Nanobody variants against bacterial thioredoxin

The target is bacterial thioredoxin: MHMHDPHPYSYDVEEANFDERVVARSQDAPILLDIGAEWCAPCKVLGPHLERLAKEYSGKFLLAKVDADENMRIAGKHKVRGFPTVIAYSRGAEFDRFHSSQPDHFLRQFIDKLISHHQSGA

The starting nanobody, numbered sequentially along its chain, is: EVQLVESGGGLVQPGRSLTLSCAASGFISSIVATGWYRQAPGKQRELVAAIQDGIPLYADSVKGRFTISRDNAKNSIYLQMNSLRPEDTALYYCAASLSEDWTRKYWGQGTQVTVSS

Modelled complex:
């Protein structure tokens, strides 16, 4: 359960609830998994940007946020090599990923591609 | 392997400025993030400032007073500290992360900053 989540489309994820909140939940909606670290300066730009897009897209995708410093097994399992890393999940599986902060048009194209993939059932 | 050596600490009066330097050597081409942490006696080490891909990040307590920068030609990271306050008194550490292993930070030995009348 998310405490003090500012909107319903964004939430924190930990090792204990990853399978439920990301893998299983990605059957219902496509998920962006934002893996970052607290001292990662580009994460402070990308995170709020993705939050705004999650709100704008009104549940067409969900934003799951992971702090790799507290959840190293999640970062290790996804073979994350740097921060930020954003992984697109659909129907229990990784569809695509990107690294580093990206401009708005790139993020929108990435999200639209994920939504289309999820809707196709692939 | 990366080595980090801080310098520029000292005793200064409140309201004055100080510049900390951190010289990086060794396998520096893999450095992706760098930053400054500080630890006051009896307190936990805390992030002061970080920089990655030219984007700076600051703790709320130092915003507007401190500036982090990196000079790639000199393999050095700087912390410009203006309008110093007694609560800035701490041992300041330079830190770096490499592209190969983000779970591991490399640390310098620290340089003491003391702000006192």
């Amino acid at each position: 359960m998310h405490m003090h989540d500012p909107h319903p489309y964004s939430y924190d994820v930990e090792e204990a609830n990853f399978d439920e909140r990301v893998v299983a939940r990605s059957q219902d909606a496509p998920i962006l998994l934002d893996i970052g670290a607290e001292w990662c300066a580009p994460c402070k730009v990308l995170g709020p940007h993705l939050e705004r897009l999650a709100k704008e897209y009104s549940g067409k995708f969900l934003l799951a946020k992971v702090d790799a410093d507290e959840n190293m097994r999640i970062a290790g399992k996804h073979k994350v090599r740097g921060f930020p890393t954003v992984i697109a999940y659909s129907r229990g599986a990784e569809f695509d990923r990107f690294h580093s902060s990206q401009p708005d048009h790139f993020l929108r194209q990435f999200i639209d591609k994920l939504i289309s993939h999820h809707q196709s059932g692939a | 392997e990366v080595q980090l050596v801080e310098s520029g600490g000292g005793l200064v009066q409140p309201g004055r400025s100080l510049t900390l330097s951190c010289a990086a050597s060794g396998f520096i081409s893999s450095i992706v993030a760098t930053g400054w942490y500080r630890q006051a006696p009896g307190k936990q080490r805390e992030l002061v400032a970080a920089i990655q891909d030219g984007i700076p990040l600051y703790a709320d307590s130092v915003k507007g007073r401190f500036t982090i920068s990196r000079d790639n030609a000199k393999n050095s990271i700087y912390l410009q500290m203006n309008s110093l306050r007694p609560e800035d008194t701490a041992l300041y550490y330079c830190a770096a992360s490499l592209s190969e292993d983000w779970t591991r930070k490399y640390w310098g030995q620290g340089t003491q900053v003391t702000v006192s009348s």

All structures and binding outcomes here are computed predictions, not measurements.

The first mutant combines A33S in the binder's CDR1 loop with Q52I and L57K in CDR2, and ranks far lower than its parent, the starting design. In the parent, A33 and L57 lie against target W39, while Q52 hydrogen bonds to the backbone of target F83. Isoleucine cannot make that bond, and the other edits put polar groups at nonpolar contacts. The mutant has no reliable pose, so the cause stays open.

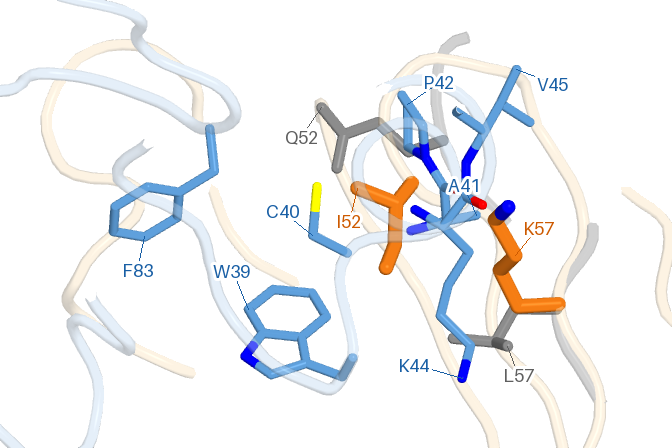
L57K and Q52I are overlaid on the parent's pose near target W39, P42, K44 and F83, with old side chains gray, new ones orange and the target blue. Here and below, any dashes link polar atoms that lie close in one sampled model; the text counts only contacts that most of the models share.

P56W, in CDR2, is predicted to bind far worse. The proline only grazes target A41, and the tryptophan mutant cannot be placed with confidence. With so little contact to lose, the trouble may lie in accommodating the large ring.

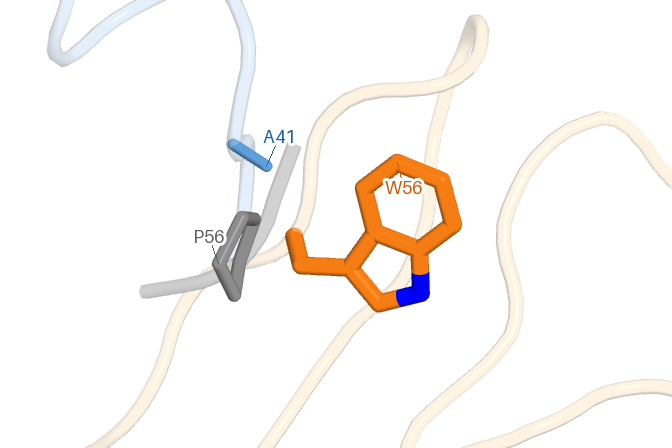
P56W is shown beside target A41.

With T103L, in CDR3, the mutant comes out ahead in the prediction and becomes the parent. Threonine rests against target M72, whereas leucine reaches target A68 and F83. A longer, wholly nonpolar side chain probably suits this hydrophobic patch better than a short one bearing a hydroxyl.

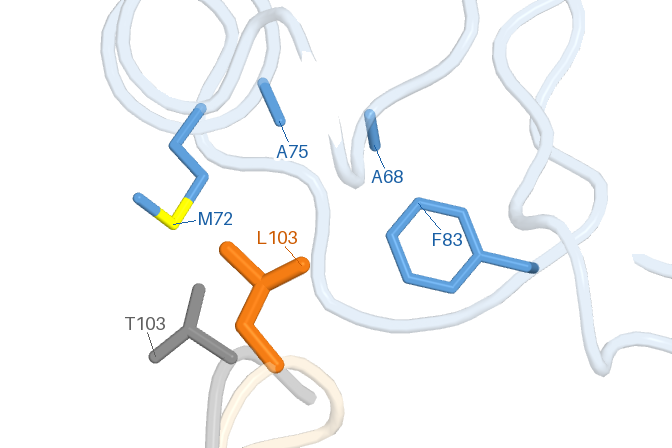
T103L is shown among target A68, M72, A75 and F83.

A33Y, in CDR1, ranks far worse than the new parent. Tyrosine keeps alanine's contact with target W39, but the surroundings shift: binder W102 now meets that tryptophan, while binder Y37, A50 and A95 lose it. The ring appears to rearrange the packing, though these contacts alone do not explain the drop.

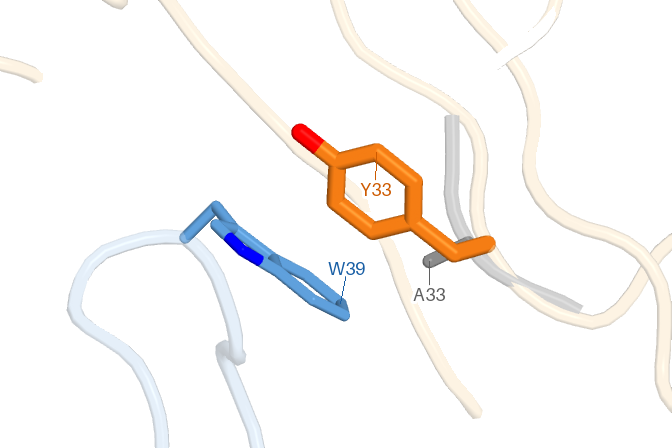
A33Y is shown with target W39.

The next mutant carries Q52H and I55D in CDR2 plus S97I in CDR3, and it underperforms badly in silico. Histidine touches target W39 and P42 but lacks glutamine's bond to the target backbone. Aspartate only brushes target A41, where I55 covered both A41 and P42, and position 97 stays against target W39. Either the lost bond or a charge beside nonpolar residues could be costly.

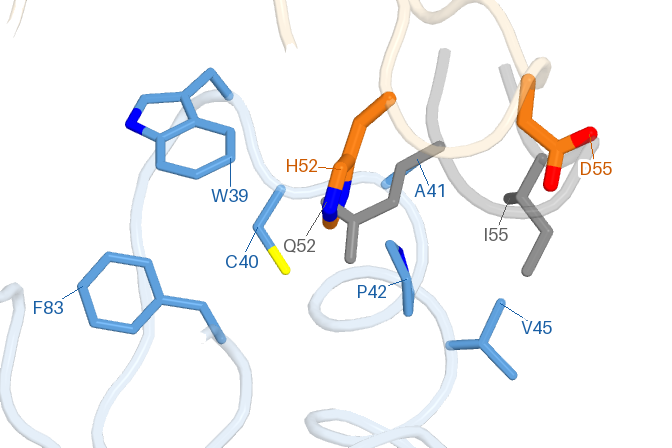
Q52H and I55D are shown near target W39, A41, P42 and F83.

P56T, in CDR2, leaves the ranking about level, and the parent is retained. Threonine, like proline, makes only glancing contact with target A41. This peripheral position seems to accept a small replacement more readily than tryptophan.

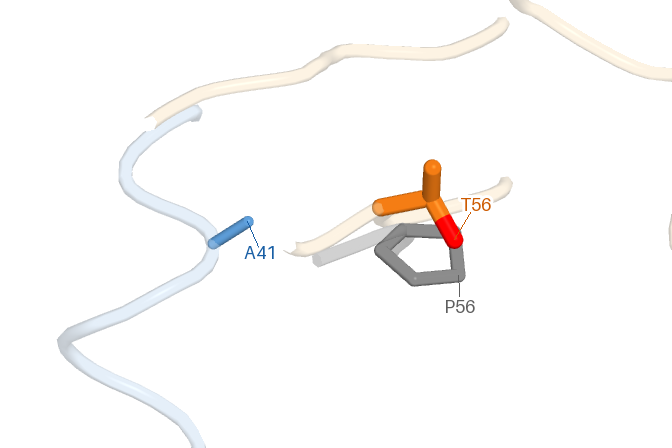
P56T is shown beside target A41.

K105Y, in CDR3, comes out far behind in the prediction. Lysine lies against target W39, and tyrosine keeps that packing while adding hydrogen bonds to target W39 and D69. The contacts do not explain the result, a reminder that extra hydrogen bonds need not improve a design.

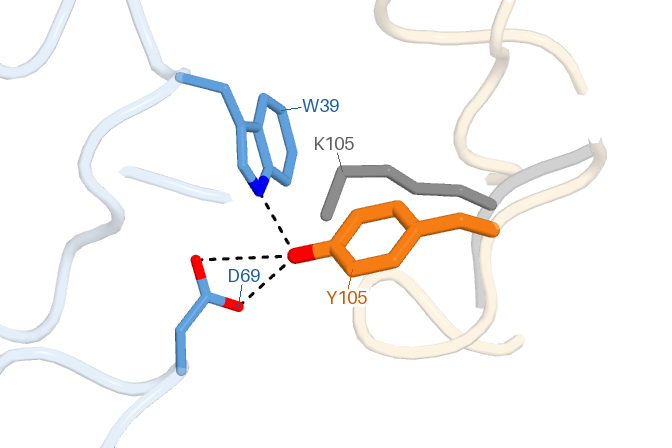
K105Y is shown with target W39 and D69.

Together, Q52F and I55F in CDR2 and K105V in CDR3 rank far lower. No dependable pose emerges. In the parent, Q52 and I55 meet target P42 at the start of a helix, and K105 flanks target W39. The new rings might crowd that helix, and phenylalanine cannot supply glutamine's hydrogen bond, but the effects cannot be separated.

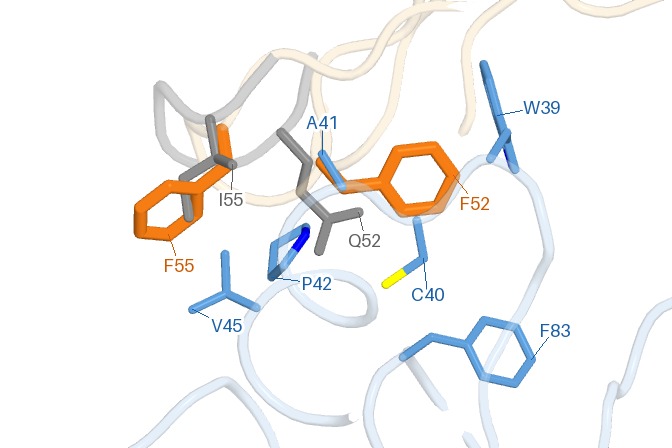
Q52F and I55F are overlaid on the parent's pose near target A41, P42 and F83.

A mutant with G35M in CDR1, Q52F in CDR2 and S99Y in CDR3 is predicted to bind worse. Methionine makes fuller contact with target W39 than glycine does, and phenylalanine spreads over target W39, C40 and P42 but gives up the backbone bond. Y99 finds no stable partner, where serine skimmed target R81. Among other shifts, binder Y37 and A95 leave target W39 and binder I55 leaves target P42. The new packing apparently fails to repay the losses.

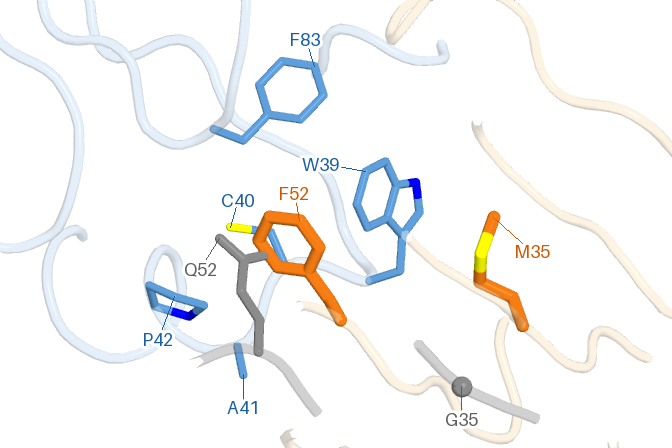
Q52F and G35M are shown near target W39, C40, P42 and F83.

L57A, in CDR2, ranks lower. Alanine still touches target A41 and K44 but no longer reaches target W39. This suggests that leucine's length matters because it helps enclose the tryptophan.

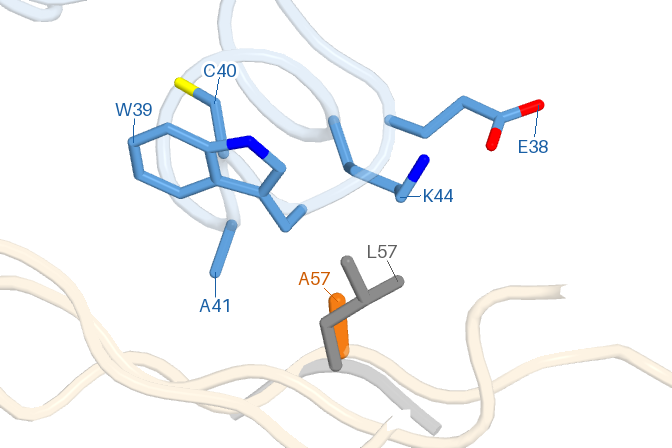
L57A is shown with target W39, A41 and K44.

At the same position, L57E falls far behind in the prediction. Leucine's contacts with target W39, A41 and K44 give way to an uncertain pose. Although the target lysine might look like a partner for glutamate, the cost of taking a charge out of water beside W39 and A41 probably dominates.

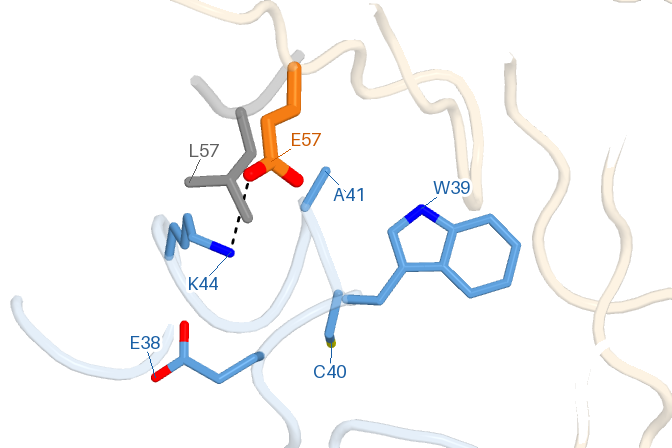
L57E is shown with target E38, W39, A41 and K44.

Combining T34S in CDR1, Q52H in CDR2 and K105R in CDR3 gives a mutant that ranks far worse. It has no trustworthy placement on the target. In the parent, T34 barely meets target W39, K105 packs against it, and Q52 bonds to the target backbone. Replacing the glutamine again accompanies a loss, although the other edits may contribute.

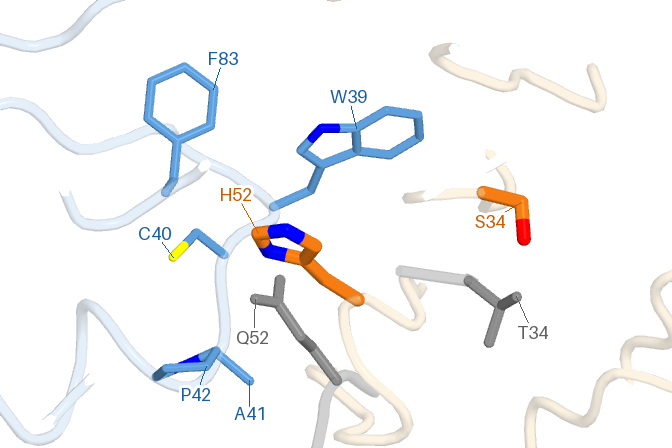
Q52H and T34S are shown near target W39, P42 and F83.

L57A in CDR2, joined by L103N and K105R in CDR3, underperforms in silico. Alanine again loses target W39, while arginine keeps lysine's contact with it. Asparagine gives up target A68 and F83 and only grazes M72. Since L57A ranks lower by itself, the cost of the other edits is unclear.

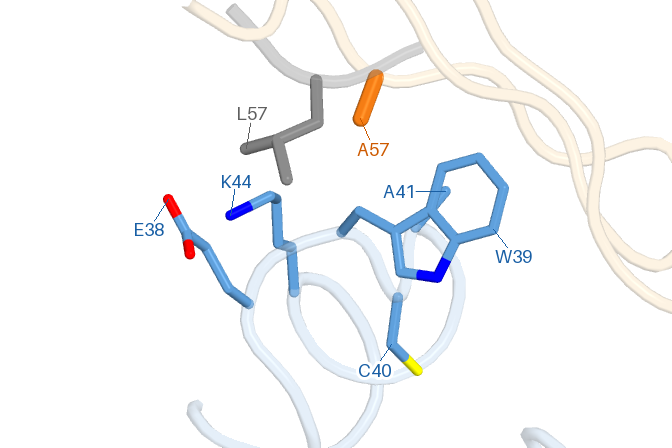
L57A is shown near target W39, A41 and K44.

A33Y in CDR1, P56T in CDR2 and S97I in CDR3 together outperform the parent in silico, and all three are carried forward. Y33 and I97 set larger side chains against target W39, while T56 stays at the edge of target A41. Binder L103 gains target A75, and binder Y37, A50 and A95 lose W39, just as with A33Y alone.

Singly, A33Y ranks far lower and P56T is level, so the effect of an edit depends on its company. Isoleucine may complete the nonpolar packing that tyrosine rearranges, but no mutant isolates its contribution.

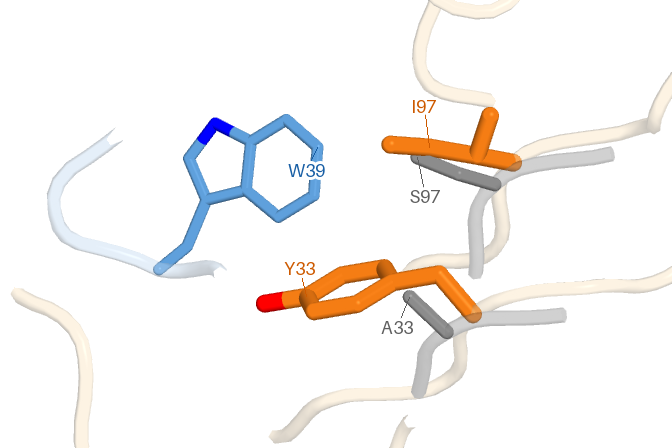
A33Y and S97I are shown with target W39.

Against this parent, L103Q in CDR3 is predicted to bind far worse. Leucine sits against target A75 and F83, whereas glutamine only skims M72 and A75. As with threonine and asparagine, the polar side chain fails to pack against target F83, which supports the idea that this patch prefers a hydrophobic partner.

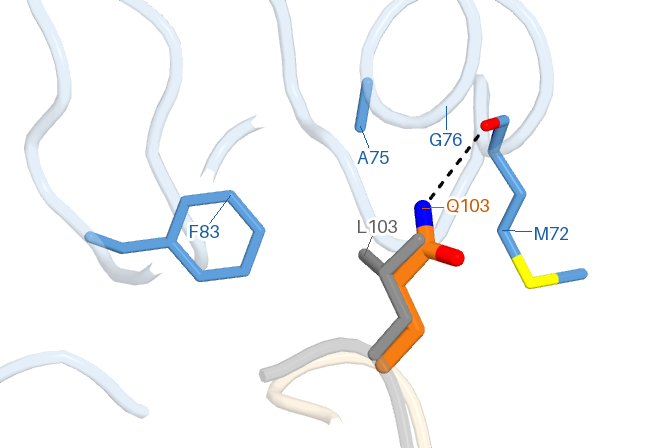
L103Q is shown among target M72, A75 and F83.

W102H, also in CDR3, ranks far lower. Histidine preserves the hydrogen bond to the backbone of target R81 and the packing against R81 and G82, but it loses target F83. The broader, more hydrophobic tryptophan ring probably supplies something that the bond alone cannot.

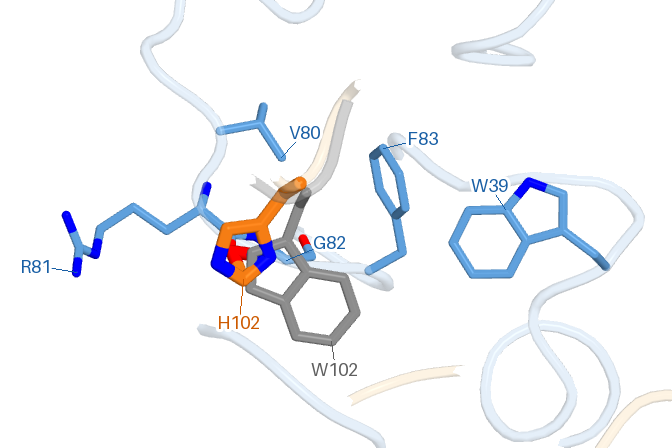
W102H is shown with target R81, G82 and F83.

The mutant bearing Q52V and D53F in CDR2 and K105L in CDR3 comes out far behind in the prediction. Its pose is too uncertain to interpret. The parent's Q52 and D53 both touch target P42, and K105 lies along target W39. All three edits replace polar groups with nonpolar ones, so added hydrophobicity does not seem to be a general remedy.

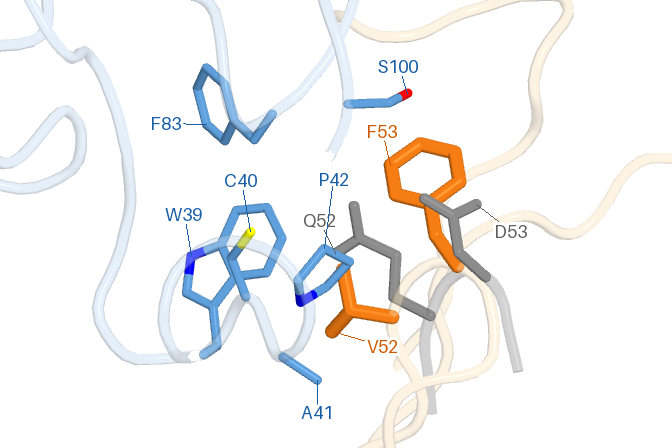
Q52V and D53F are overlaid on the parent's pose near target P42, F83 and S100.

K105W, in CDR3, underperforms by a wide margin in silico. Like lysine, the new ring contacts target W39, but binder L47 and L57 lose their hold on that residue, and binder L103 leaves target A75. Taken with K105Y, this suggests that a bulky aromatic fits here less well than a slender, flexible chain.

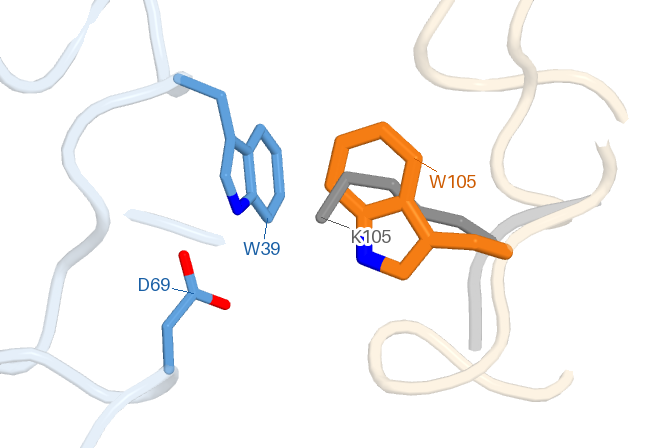
K105W is shown with target W39 and D69.

Y33W, in CDR1, ranks higher and is kept. Tryptophan maintains the packing against target W39 and adds a hydrogen bond to its backbone, which the ring NH can donate. That combination plausibly outweighs the contacts lost between binder D53 and target P42 and between binder L103 and target A75.

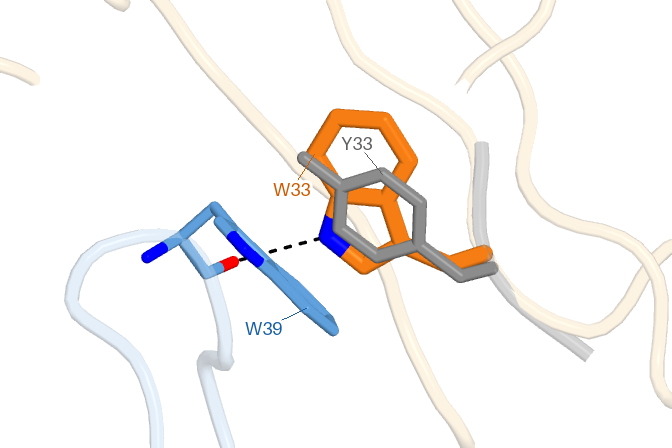
Y33W is shown with target W39.

The best design overall carries A33W, P56T, S97I and T103L relative to the start. It is predicted to bind far better than the starting nanobody, and its modelled interface is moderately confident.

Its sequence is: EVQLVESGGGLVQPGRSLTLSCAASGFISSIVWTGWYRQAPGKQRELVAAIQDGITLYADSVKGRFTISRDNAKNSIYLQMNSLRPEDTALYYCAAILSEDWLRKYWGQGTQVTVSS

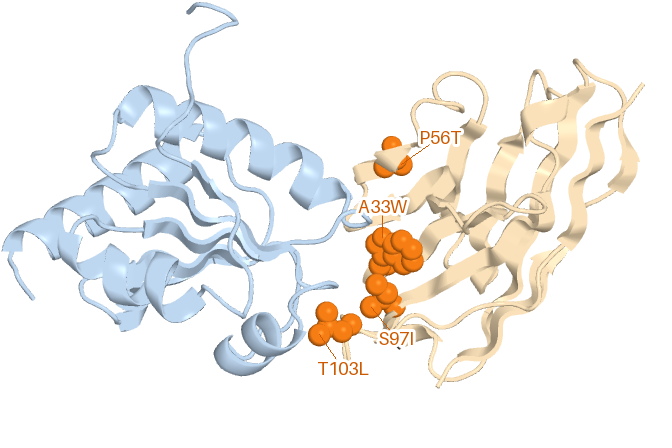
The whole final complex is shown with the target pale blue, the binder pale orange and the side chains changed by A33W, P56T, S97I and T103L as orange spheres.

The predictions favor a binder that surrounds target W39, here using W33, L57, I97, W102, K105 and framework L47. At binder position 33 they favor tryptophan, which both packs and hydrogen bonds, although an aromatic there comes out ahead only alongside T56 and I97. Around target F83, they favor a broad aromatic at binder position 102 and a hydrophobic leucine at 103. Near target A41 and P42, the best design retains nonpolar I55 and also Q52, which bonds to the target F83 backbone, though support for these two comes only from combined edits.

The predictions disfavor a short or acidic side chain at binder position 57, polar ones at 103, histidine at 102, aromatics at 105 and tryptophan at 56. Above all, they favor side chains that fit together around target W39, so neighboring edits are best judged in combination as well as singly.